# Side-chain substitutions in a minibinder against a hydrolase

The chemical problem at this site on the target, a hydrolase, is that greasy and polar groups sit side by side. Methionine, phenylalanine and leucine share a largely helical surface with asparagines and arginines, so a binder has to cover the hydrophobic parts without stranding their polar neighbours. Every structure here, and every gain, loss or tie, is a computational estimate rather than a measurement.

Target sequence: MDTKGNRIIAVDFDGTLHMGTWPEIGDVNMTVFNFCRNEQLNGSRLILWTNRDGEQLEDAVAWCKERGLEFDAVNENLPELIELYGNDCRKINADIYIDDKAVNPIRRRQIAGLTSLNPYDNPTDRETFAQIQKQKETERKESNQNEETEKNSESDIQTEKARETET

Starting binder, 74 residues: GLEPKDYKYMYIFFEIIEKEGYKIVKVEAIIMKLDGKIYPVEILVTLPKDKKLSDLEYMKLLDKAQKRVVELAQ

Computed backbone of the complex, before any changes:
Amino acid sequence: MDTKGNRIIAVDFDGTLHMGTWPEIGDVNMTVFNFCRNEQLNGSRLILWTNRDGEQLEDAVAWCKERGLEFDAVNENLPELIELYGNDCRKINADIYIDDKAVNPIRRRQIAGLTSLNPYDNPTDRETFAQIQKQKETERKESNQNEETEKNSESDIQTEKARETET
Amino acid sequence: GLEPKDYKYMYIFFEIIEKEGYKIVKVEAIIMKLDGKIYPVEILVTLPKDKKLSDLEYMKLLDKAQKRVVELAQ
């Protein structure tokens, strides 16, 4: 709750507001987008809580704004709550958290459906991990080898994935 | 315009209705005023079965429905 009693919603971006593969922005997730939009129409506060930073974060905020969704805060707590408590902890204070990697510990059905915690079973995470591994290999080779590695690395990074969401 | 304090709720919904050979995008907007009176608006768009509205086209329909229901409820 904010200081006026409005509900606070923290929402992730990648895999939550859109269905694309990081670092790209894919199709809008209409279910989540419309939920957030309707909540704001009824006075709820909306916080974007994402691992994106710098230019990629600015792009995400602009992408949402172009589509009519604006945030009361981005990766930070609401200013009036920071003032009320006298601190700004790393956890976002919200009443609802919307994230494709969230598990609700009270809803046993959701926990049972996520009992496999293998990080490589999530296509977005698997592709992200593969990109990081490739980046590290390229950086190692830059000290002594240049042309062949550069050509191959660029062609491999731009693989697209089809969206699978139905709502 | 209306502010959240001026109504009990406002909701805007969309639904895709599949038909034989075509589909209908249905957007509904509803305001309940503080006195409990309800103001509904509906927008229907007919599309070929294989056609899809872009994300921005969907958002324009939601915005249009919102503007119409606010005008109706004022």
């Amino acid at each position: 709750m904010d200081t006026k009693g409005n509900r606070i919603i923290a929402v992730d971006f990648d895999g939550t507001l859109h269905m694309g593969t990081w670092p790209e922005i894919g199709d809008v997730n209409m279910t989540v987008f419309n939920f957030c939009r309707n909540e704001q129409l009824n006075g709820s506060r909306l916080i974007l809580w994402t691992n994106r930073d710098g230019e990629q974060l600015e792009d995400a905020v602009a992408w949402c704004k172009e589509r009519g969704l604006e945030f009361d805060a981005v990766n930070e707590n609401l200013p009036e709550l920071i003032e009320l408590y006298g601190n700004d902890c790393r956890k976002i204070n919200a009443d609802i958290y919307i994230d494709d990697k969230a598990v609700n510990p009270i809803r046993r059905r959701q926990i049972a459906g996520l009992t496999s915690l293998n990080p490589y079973d999530n296509p977005t995470d698997r592709e992200t991990f593969a990109q990081i591994q490739k980046q590290k290999e390229t950086e190692r080779k830059e000290s002594n080898q240049n042309e062949e590695t550069e050509k191959n690395s660029e062609s491999d990074i731009q693989t697209e994935k089809a969206r699978e969401t139905e709502t | 315009g209306l502010e959240p304090k001026d109504y009990k709720y406002m909701y805007i919904f969309f639904e895709i209705i599949e038909k034989e050979g075509y589909k209908i995008v249905k957007v509904e907007a509803i305001i309940m005023k503080l006195d409990g009176k309800i103001y509904p608006v509906e927008i229907l768009v007919t599309l070929p079965k294989d056609k899809k509205l872009s994300d921005l086209e969907y958002m324009k329909l939601l915005d249009k429905a919102q503007k119409r229901v606010v005008e109706l409820a004022q």

The binder's first strand lies along target Asn34, Asn38, Leu41 and Asn42, while its helix meets target Val28, Met30, Phe33, Arg37 and Arg67. All substitutions are in the binder. Each mutant is compared with the parent sequence, meaning the best design up to that point.

## Tyr11Phe, Phe14Leu and Asp63Val

On the first strand, Tyr11 rests against target Asn38, and Phe14 against target Met30 and Asn34. Asp63, in the helix, only grazes target Arg37. Introducing these substitutions is predicted to lower binding.

Phe11 keeps target Asn38 and adds Pro119, but Leu14 no longer reaches Met30, and binder Leu62 slips off target Arg37. Thinner packing is a plausible cause, though no single substitution is isolated.

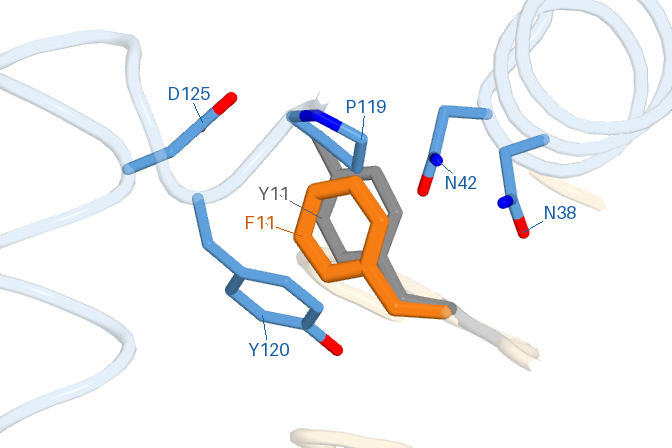
Tyr11Phe near target Asn38, Asn42 and Pro119, with the old side chain gray, the new one orange and target residues blue. Throughout, dashed lines are the polar contacts of just the one model drawn; the text goes by what most predictions agree on, which may be fewer bonds.

## Tyr7Phe, Tyr11Phe and Asp55Arg

Loop residue Tyr7 packs against target Leu41 and hydrogen-bonds to its backbone, while Tyr11 touches target Asn38. Helix residue Asp55 engages target Val28 in the same two ways, close to the like-charged Asp27. Carrying these substitutions, the modelled complex appears far less stable than the parent's.

No reliable pose emerges. Phenylalanine lacks tyrosine's hydrogen-bonding hydroxyl, and Arg55 might trade repulsion from target Asp27 for repulsion from Arg67; either could contribute.

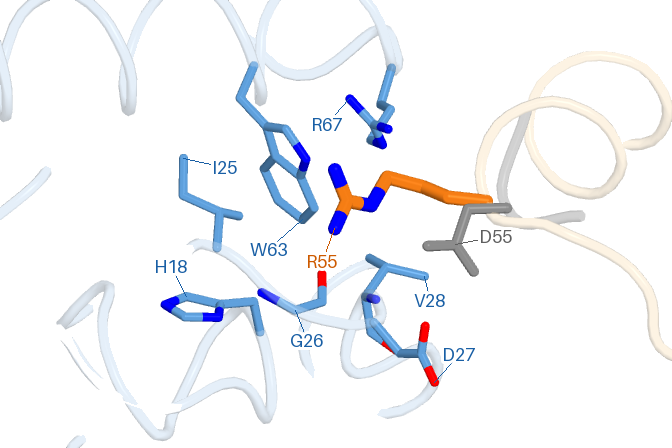
Asp55Arg overlaid on the parent's pose, near target Asp27, Val28 and Arg67.

## Lys51Ala

Lys51 sits in a loop with no consistent target contact. In silico, Lys51Ala should lower affinity.

Ala51 makes no contact either, yet the binder docks differently. The contacts do not explain the loss.

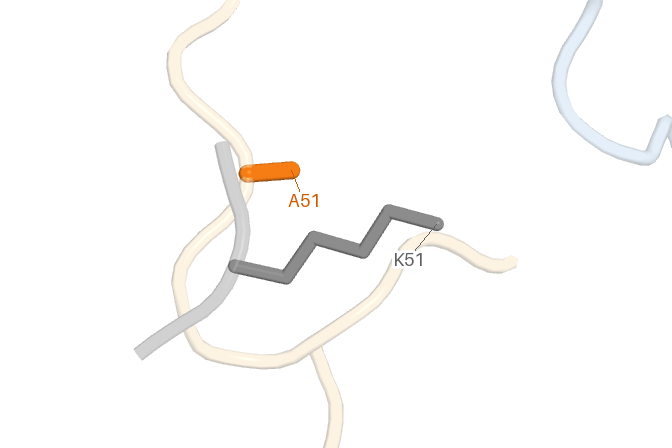
Lys51Ala, with no target residue near enough to draw.

## Tyr58Lys and Met59Phe

Both positions are in the helix. Tyr58 leans on target Met30, and Met59 fits against target Met30, Phe33 and Arg67. Here's my read on the predictions: probably a gain in affinity. This mutant becomes the parent sequence.

Phe59 keeps those partners and adds target Val28 and Arg37. Lys58 only brushes Met30, and binder Gln66 loses its hydrogen bond to target Arg37. Broader hydrophobic coverage is a tempting explanation, but this pair alone cannot tell us which substitution helps.

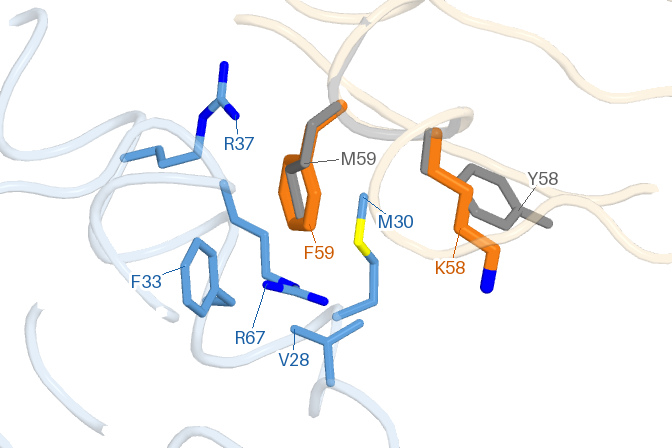
Met59Phe and Tyr58Lys near target Val28, Met30, Phe33, Arg37 and Arg67.

## Glu20Arg, Glu42Ile and Leu72Lys

Glu42, on the third strand, lightly touches target Lys161 and Ala162. Loop residue Glu20 and helix residue Leu72 have no regular partners. The predicted change in binding is a decrease.

None of the replacements holds a target contact. As the pose shifts, binder Phe59 leaves target Arg37 and binder Gln66 regains it. All three substitutions make the binder more positive, which may matter beside an arginine-bearing site.

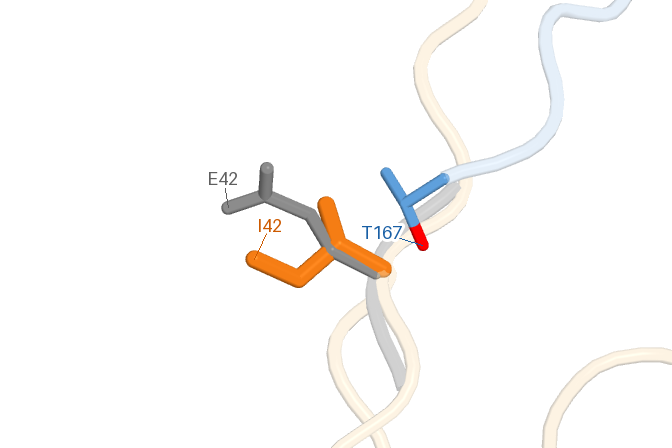
Glu42Ile, with target Thr167 drawn.

## Val45Thr, Phe59Gln and Lys64Tyr

Phe59 covers target Val28, Met30, Phe33, Arg37 and Arg67, whereas Val45 (third strand) and Lys64 (helix) make no lasting contact. Incorporating these substitutions is expected to reduce affinity sharply.

The complex has no dependable pose. My main suspect is Gln59, which offers a polar amide to a largely hydrophobic patch, although its companions may share the blame.

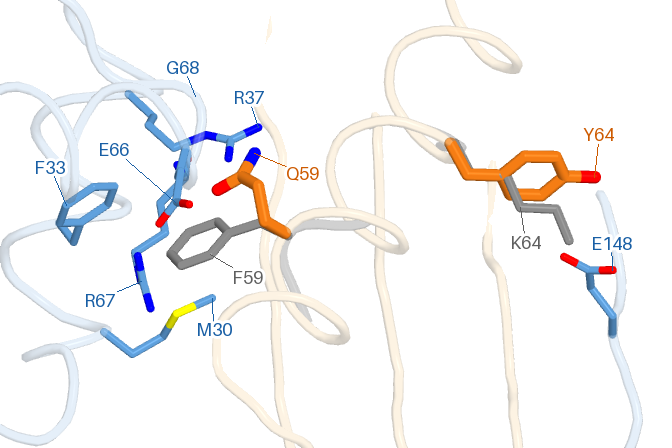
Phe59Gln and Lys64Tyr overlaid on the parent's pose, near target Met30, Phe33, Arg37 and Arg67.

## Gly36Lys

Gly36, on the third strand, has no steady hold on the target. Introducing lysine is predicted to lower binding greatly.

Lys36 finds no partner. Binder Asp55 and Gln66 gain contacts, but target Arg37 loses both its packing with binder Phe59 and a salt bridge with binder Asp63. Glycine tolerates backbone angles that other residues resist, so the damage may begin in the binder's own fold.

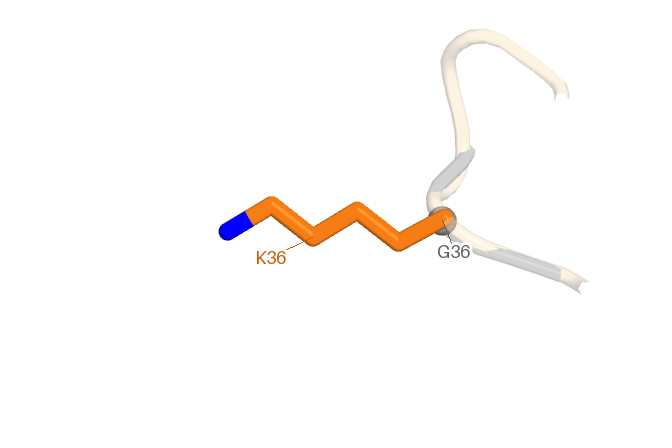
Gly36Lys, with no target residue within drawing range.

## Lys51Glu

This substitution reverses the charge on loop residue Lys51, which stays clear of the target. Carrying it, the predicted complex appears about as stable as the parent's, and the parent is retained.

Glu51 also stays clear. The positive charge seems dispensable here, so charge loss is an unconvincing explanation for the alanine result, though that came from a different parent.

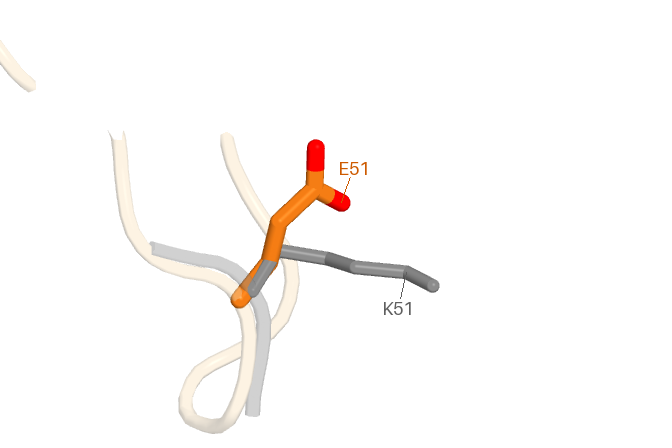
Lys51Glu, with no target residue close enough to show.

## Gly36Tyr and Leu44Lys

Both are third-strand positions: Gly36 lacks a partner, and Leu44 skims target Glu148 and Thr149. In silico, the pair should lower affinity severely.

No trustworthy pose is found. Two different replacements of Gly36 now accompany large losses, consistent with a structural role for glycine, though Lys44 could also disturb the binder's packing.

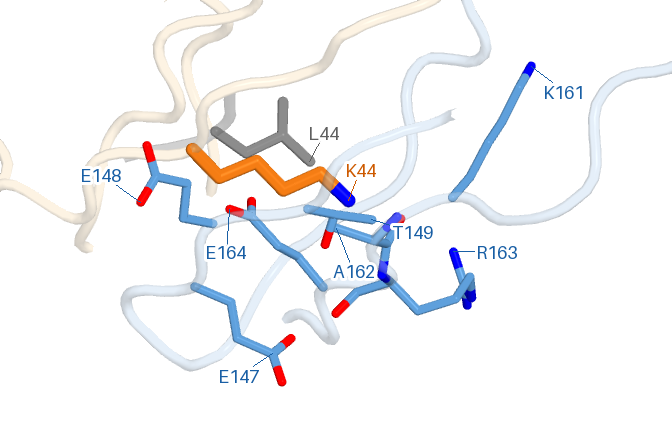
Leu44Lys overlaid on the parent's pose, near target Glu148, Thr149 and Lys161.

## Tyr39Arg, Val45Ala and Leu62Gln

Helix residue Leu62 nestles against target Met30 and Arg37. Tyr39 and Val45, on the third strand, have no persistent contacts. My read on this prediction: probably a large loss in affinity.

The docking is too uncertain to assign contacts. Gln62 would make a hydrophobic contact polar, while the other two substitutions might weaken the binder's sheet.

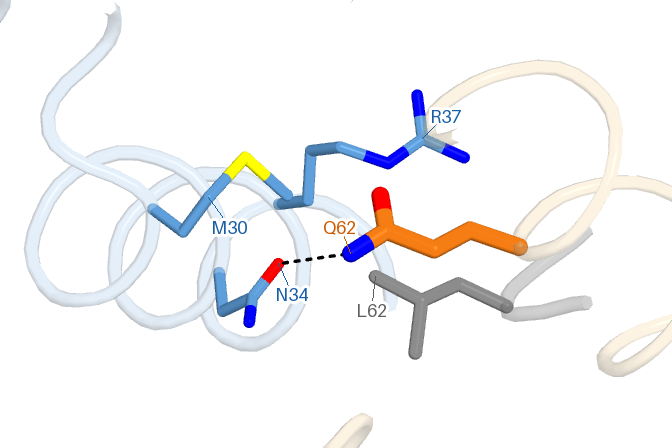
Leu62Gln near target Met30, Asn34 and Arg37.

## Ile24Val, Glu42Pro and Phe59Val

Ile24, on the second strand, makes no steady contact. Glu42 grazes target Lys161 and Ala162, and Phe59 spans the patch around target Met30 and Phe33. The computed change in binding is essentially none, so the parent stays.

Val59 reaches only target Phe33 and Arg67, and Val24 and Pro42 have no partners. Binder Leu56 leaves target Glu66, but binder Asp55 picks up target Arg67 and binder Gln66 bonds to target Arg37. These gains may compensate; in this combination, position 59 does not seem to need a ring.

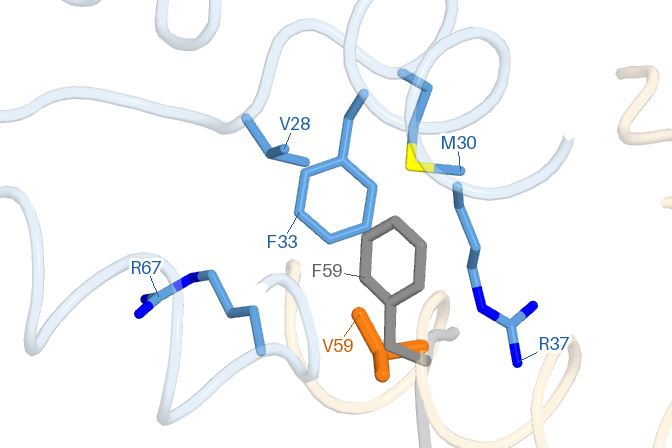
Phe59Val near target Val28, Met30, Phe33, Arg37 and Arg67.

## Arg68Thr

Helix residue Arg68 has no regular target partner in this parent. Incorporating threonine is not expected to alter affinity appreciably, and it is not carried forward.

Thr68 has no partner either, so there is probably little at the interface to gain or lose.

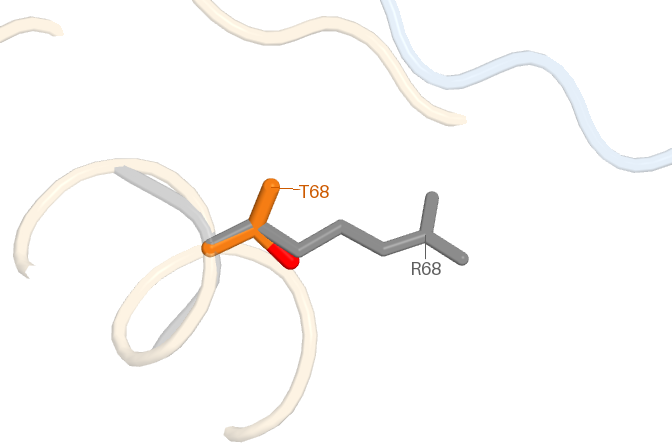
Arg68Thr, with no target residue near enough to appear.

## Glu42Met and Arg68Lys

Glu42 has its glancing contact with target Lys161 and Ala162, while Arg68 has none. Introducing the pair is predicted to lower binding.

Neither replacement engages the target, and binder Phe59 slides off target Arg37. Since position 68 tolerates threonine, Met42 is the likelier cause. However, the proline mutant gives up the same charge and contact at position 42 without a net penalty, so the mechanism is unclear.

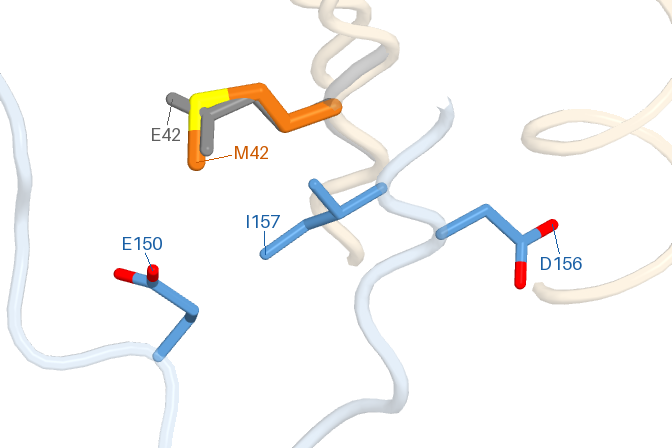
Glu42Met, with target Glu150, Asp156 and Ile157 drawn.

## Val41Thr

Val41 lies on the third strand without a stable target contact. Carrying threonine, the modelled complex appears much less stable than the parent's.

Thr41 just reaches target Arg163, and binder Glu42 gains a salt bridge to it, while binder Phe59 loses target Arg37. Threonine is about valine's size but polar, so I suspect it unsettles the binder's hydrophobic packing.

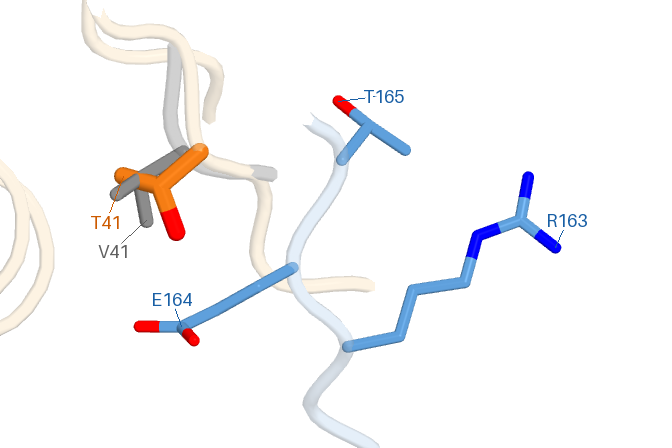
Val41Thr near target Arg163, Glu164 and Thr165.

## Phe59Met

This restores the original residue where Phe59 contacts target Val28, Met30, Phe33, Arg37 and Arg67. In silico, Phe59Met should raise affinity, and the mutant becomes the parent sequence.

Met59 keeps all of those partners except Arg37. Binder Gln66 now hydrogen-bonds to target Arg37 and packs against Leu41, and binder Asp55 meets target Arg67. Flexible methionine may let the helix settle more comfortably. This design differs from the start only by Tyr58Lys, so the earlier gain appears to belong to the lysine, for reasons its light contact does not reveal.

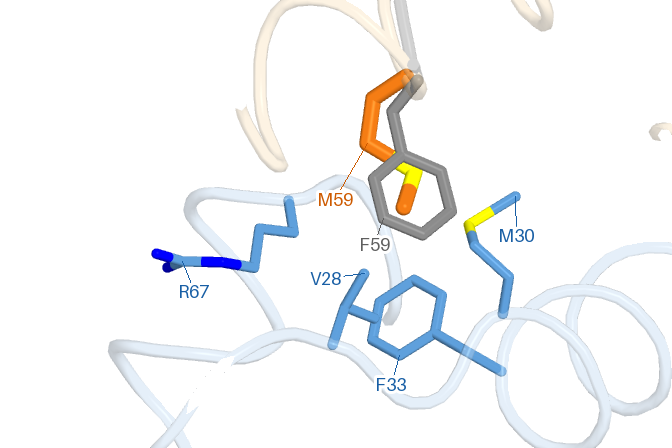
Phe59Met near target Val28, Met30, Phe33 and Arg67.

## Tyr39Lys and Leu61Met

Neither Tyr39 (third strand) nor Leu61 (helix) has a firm target contact. My read on the modelling: probably a loss in affinity.

Lys39 forms a salt bridge with target Glu164, while Met61 remains unengaged. An exposed ion pair is often worth little, and it may not repay the packing that tyrosine or leucine supplies within the binder.

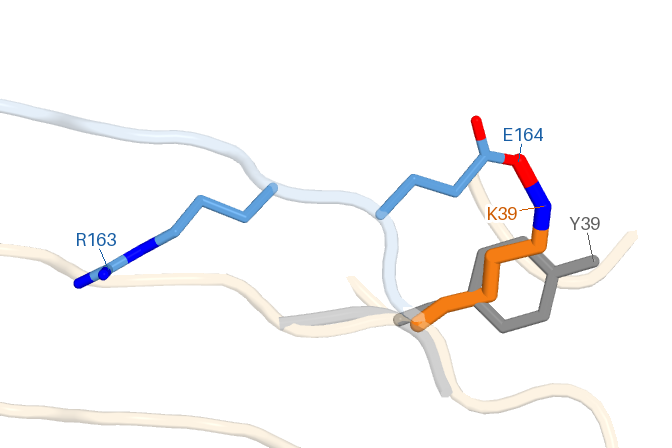
Tyr39Lys near target Arg163 and Glu164.

## Tyr7Arg, Met32Glu and Pro40Glu

Tyr7 packs against target Leu41 and bonds to its backbone. Met32, on the second strand, has no steady partner, and Pro40, on the third, brushes target Lys161 and Ala162. The predicted change in binding is an increase, and all three substitutions are kept.

Arg7 gives up the packing but retains the backbone bond and adds a hydrogen bond to target Asn42. Glu32 forms a salt bridge with target Lys136. Glu40 makes both a salt bridge and a backbone-to-backbone hydrogen bond with target Arg163, while binder Tyr9, Phe13 and Ile30 gather on target Phe129. Replacing proline frees a backbone NH, which plausibly helps strand pairing, but the credit cannot be divided among the three.

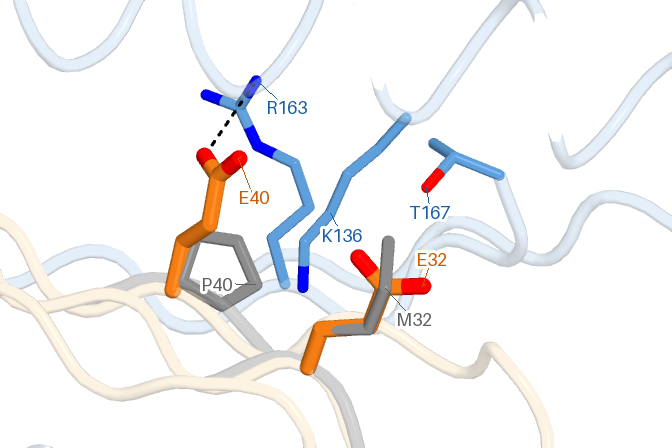
Pro40Glu and Met32Glu near target Lys136, Arg163 and Thr167.

## The resulting design and what the target wants

The best design overall carries Tyr7Arg, Met32Glu, Pro40Glu and Tyr58Lys. It is predicted to bind far better than the start, with a confidently modelled interface.

Final binder: GLEPKDRKYMYIFFEIIEKEGYKIVKVEAIIEKLDGKIYEVEILVTLPKDKKLSDLEKMKLLDKAQKRVVELAQ

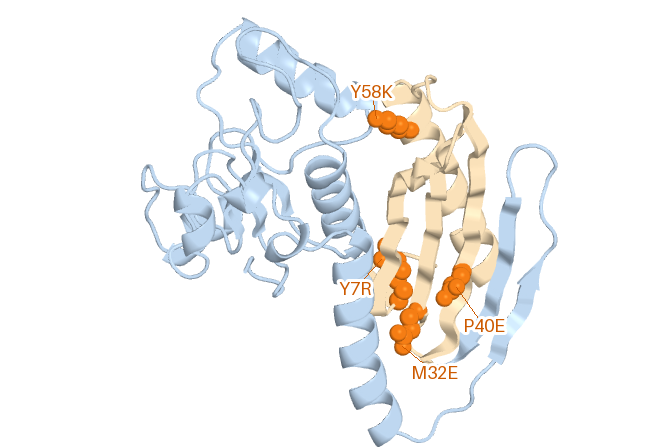
The whole final complex, with the target pale blue, the binder pale orange and side chains that differ from the start as orange spheres.

On the binder's helix, the predictions favor a flexible hydrophobe at 59, with methionine preferred over phenylalanine against target Val28, Met30 and Phe33, and lysine over tyrosine at 58. In the final model, Leu62, Asp63 and Gln66 surround target Arg37, and Asp55 pairs with target Arg67.

Around the first strand, the favored design has a hydrogen-bond donor at 7, backbone bonds from 10 and 12 to the target's asparagines, Phe14 on target Met30, and aromatic rings at 9, 11 and 13 on target Phe129. The third strand pairs its backbone with target Thr159 through Thr165, and acidic side chains at binder positions 32 and 40 meet target Lys136 and Arg163.

The predictions argue against replacing binder Gly36 or making Val41 polar and, less directly, against polar residues at 59 and 62 or basic ones at 39. A position without target contacts is not necessarily free to change, and a new salt bridge does not guarantee a predicted gain.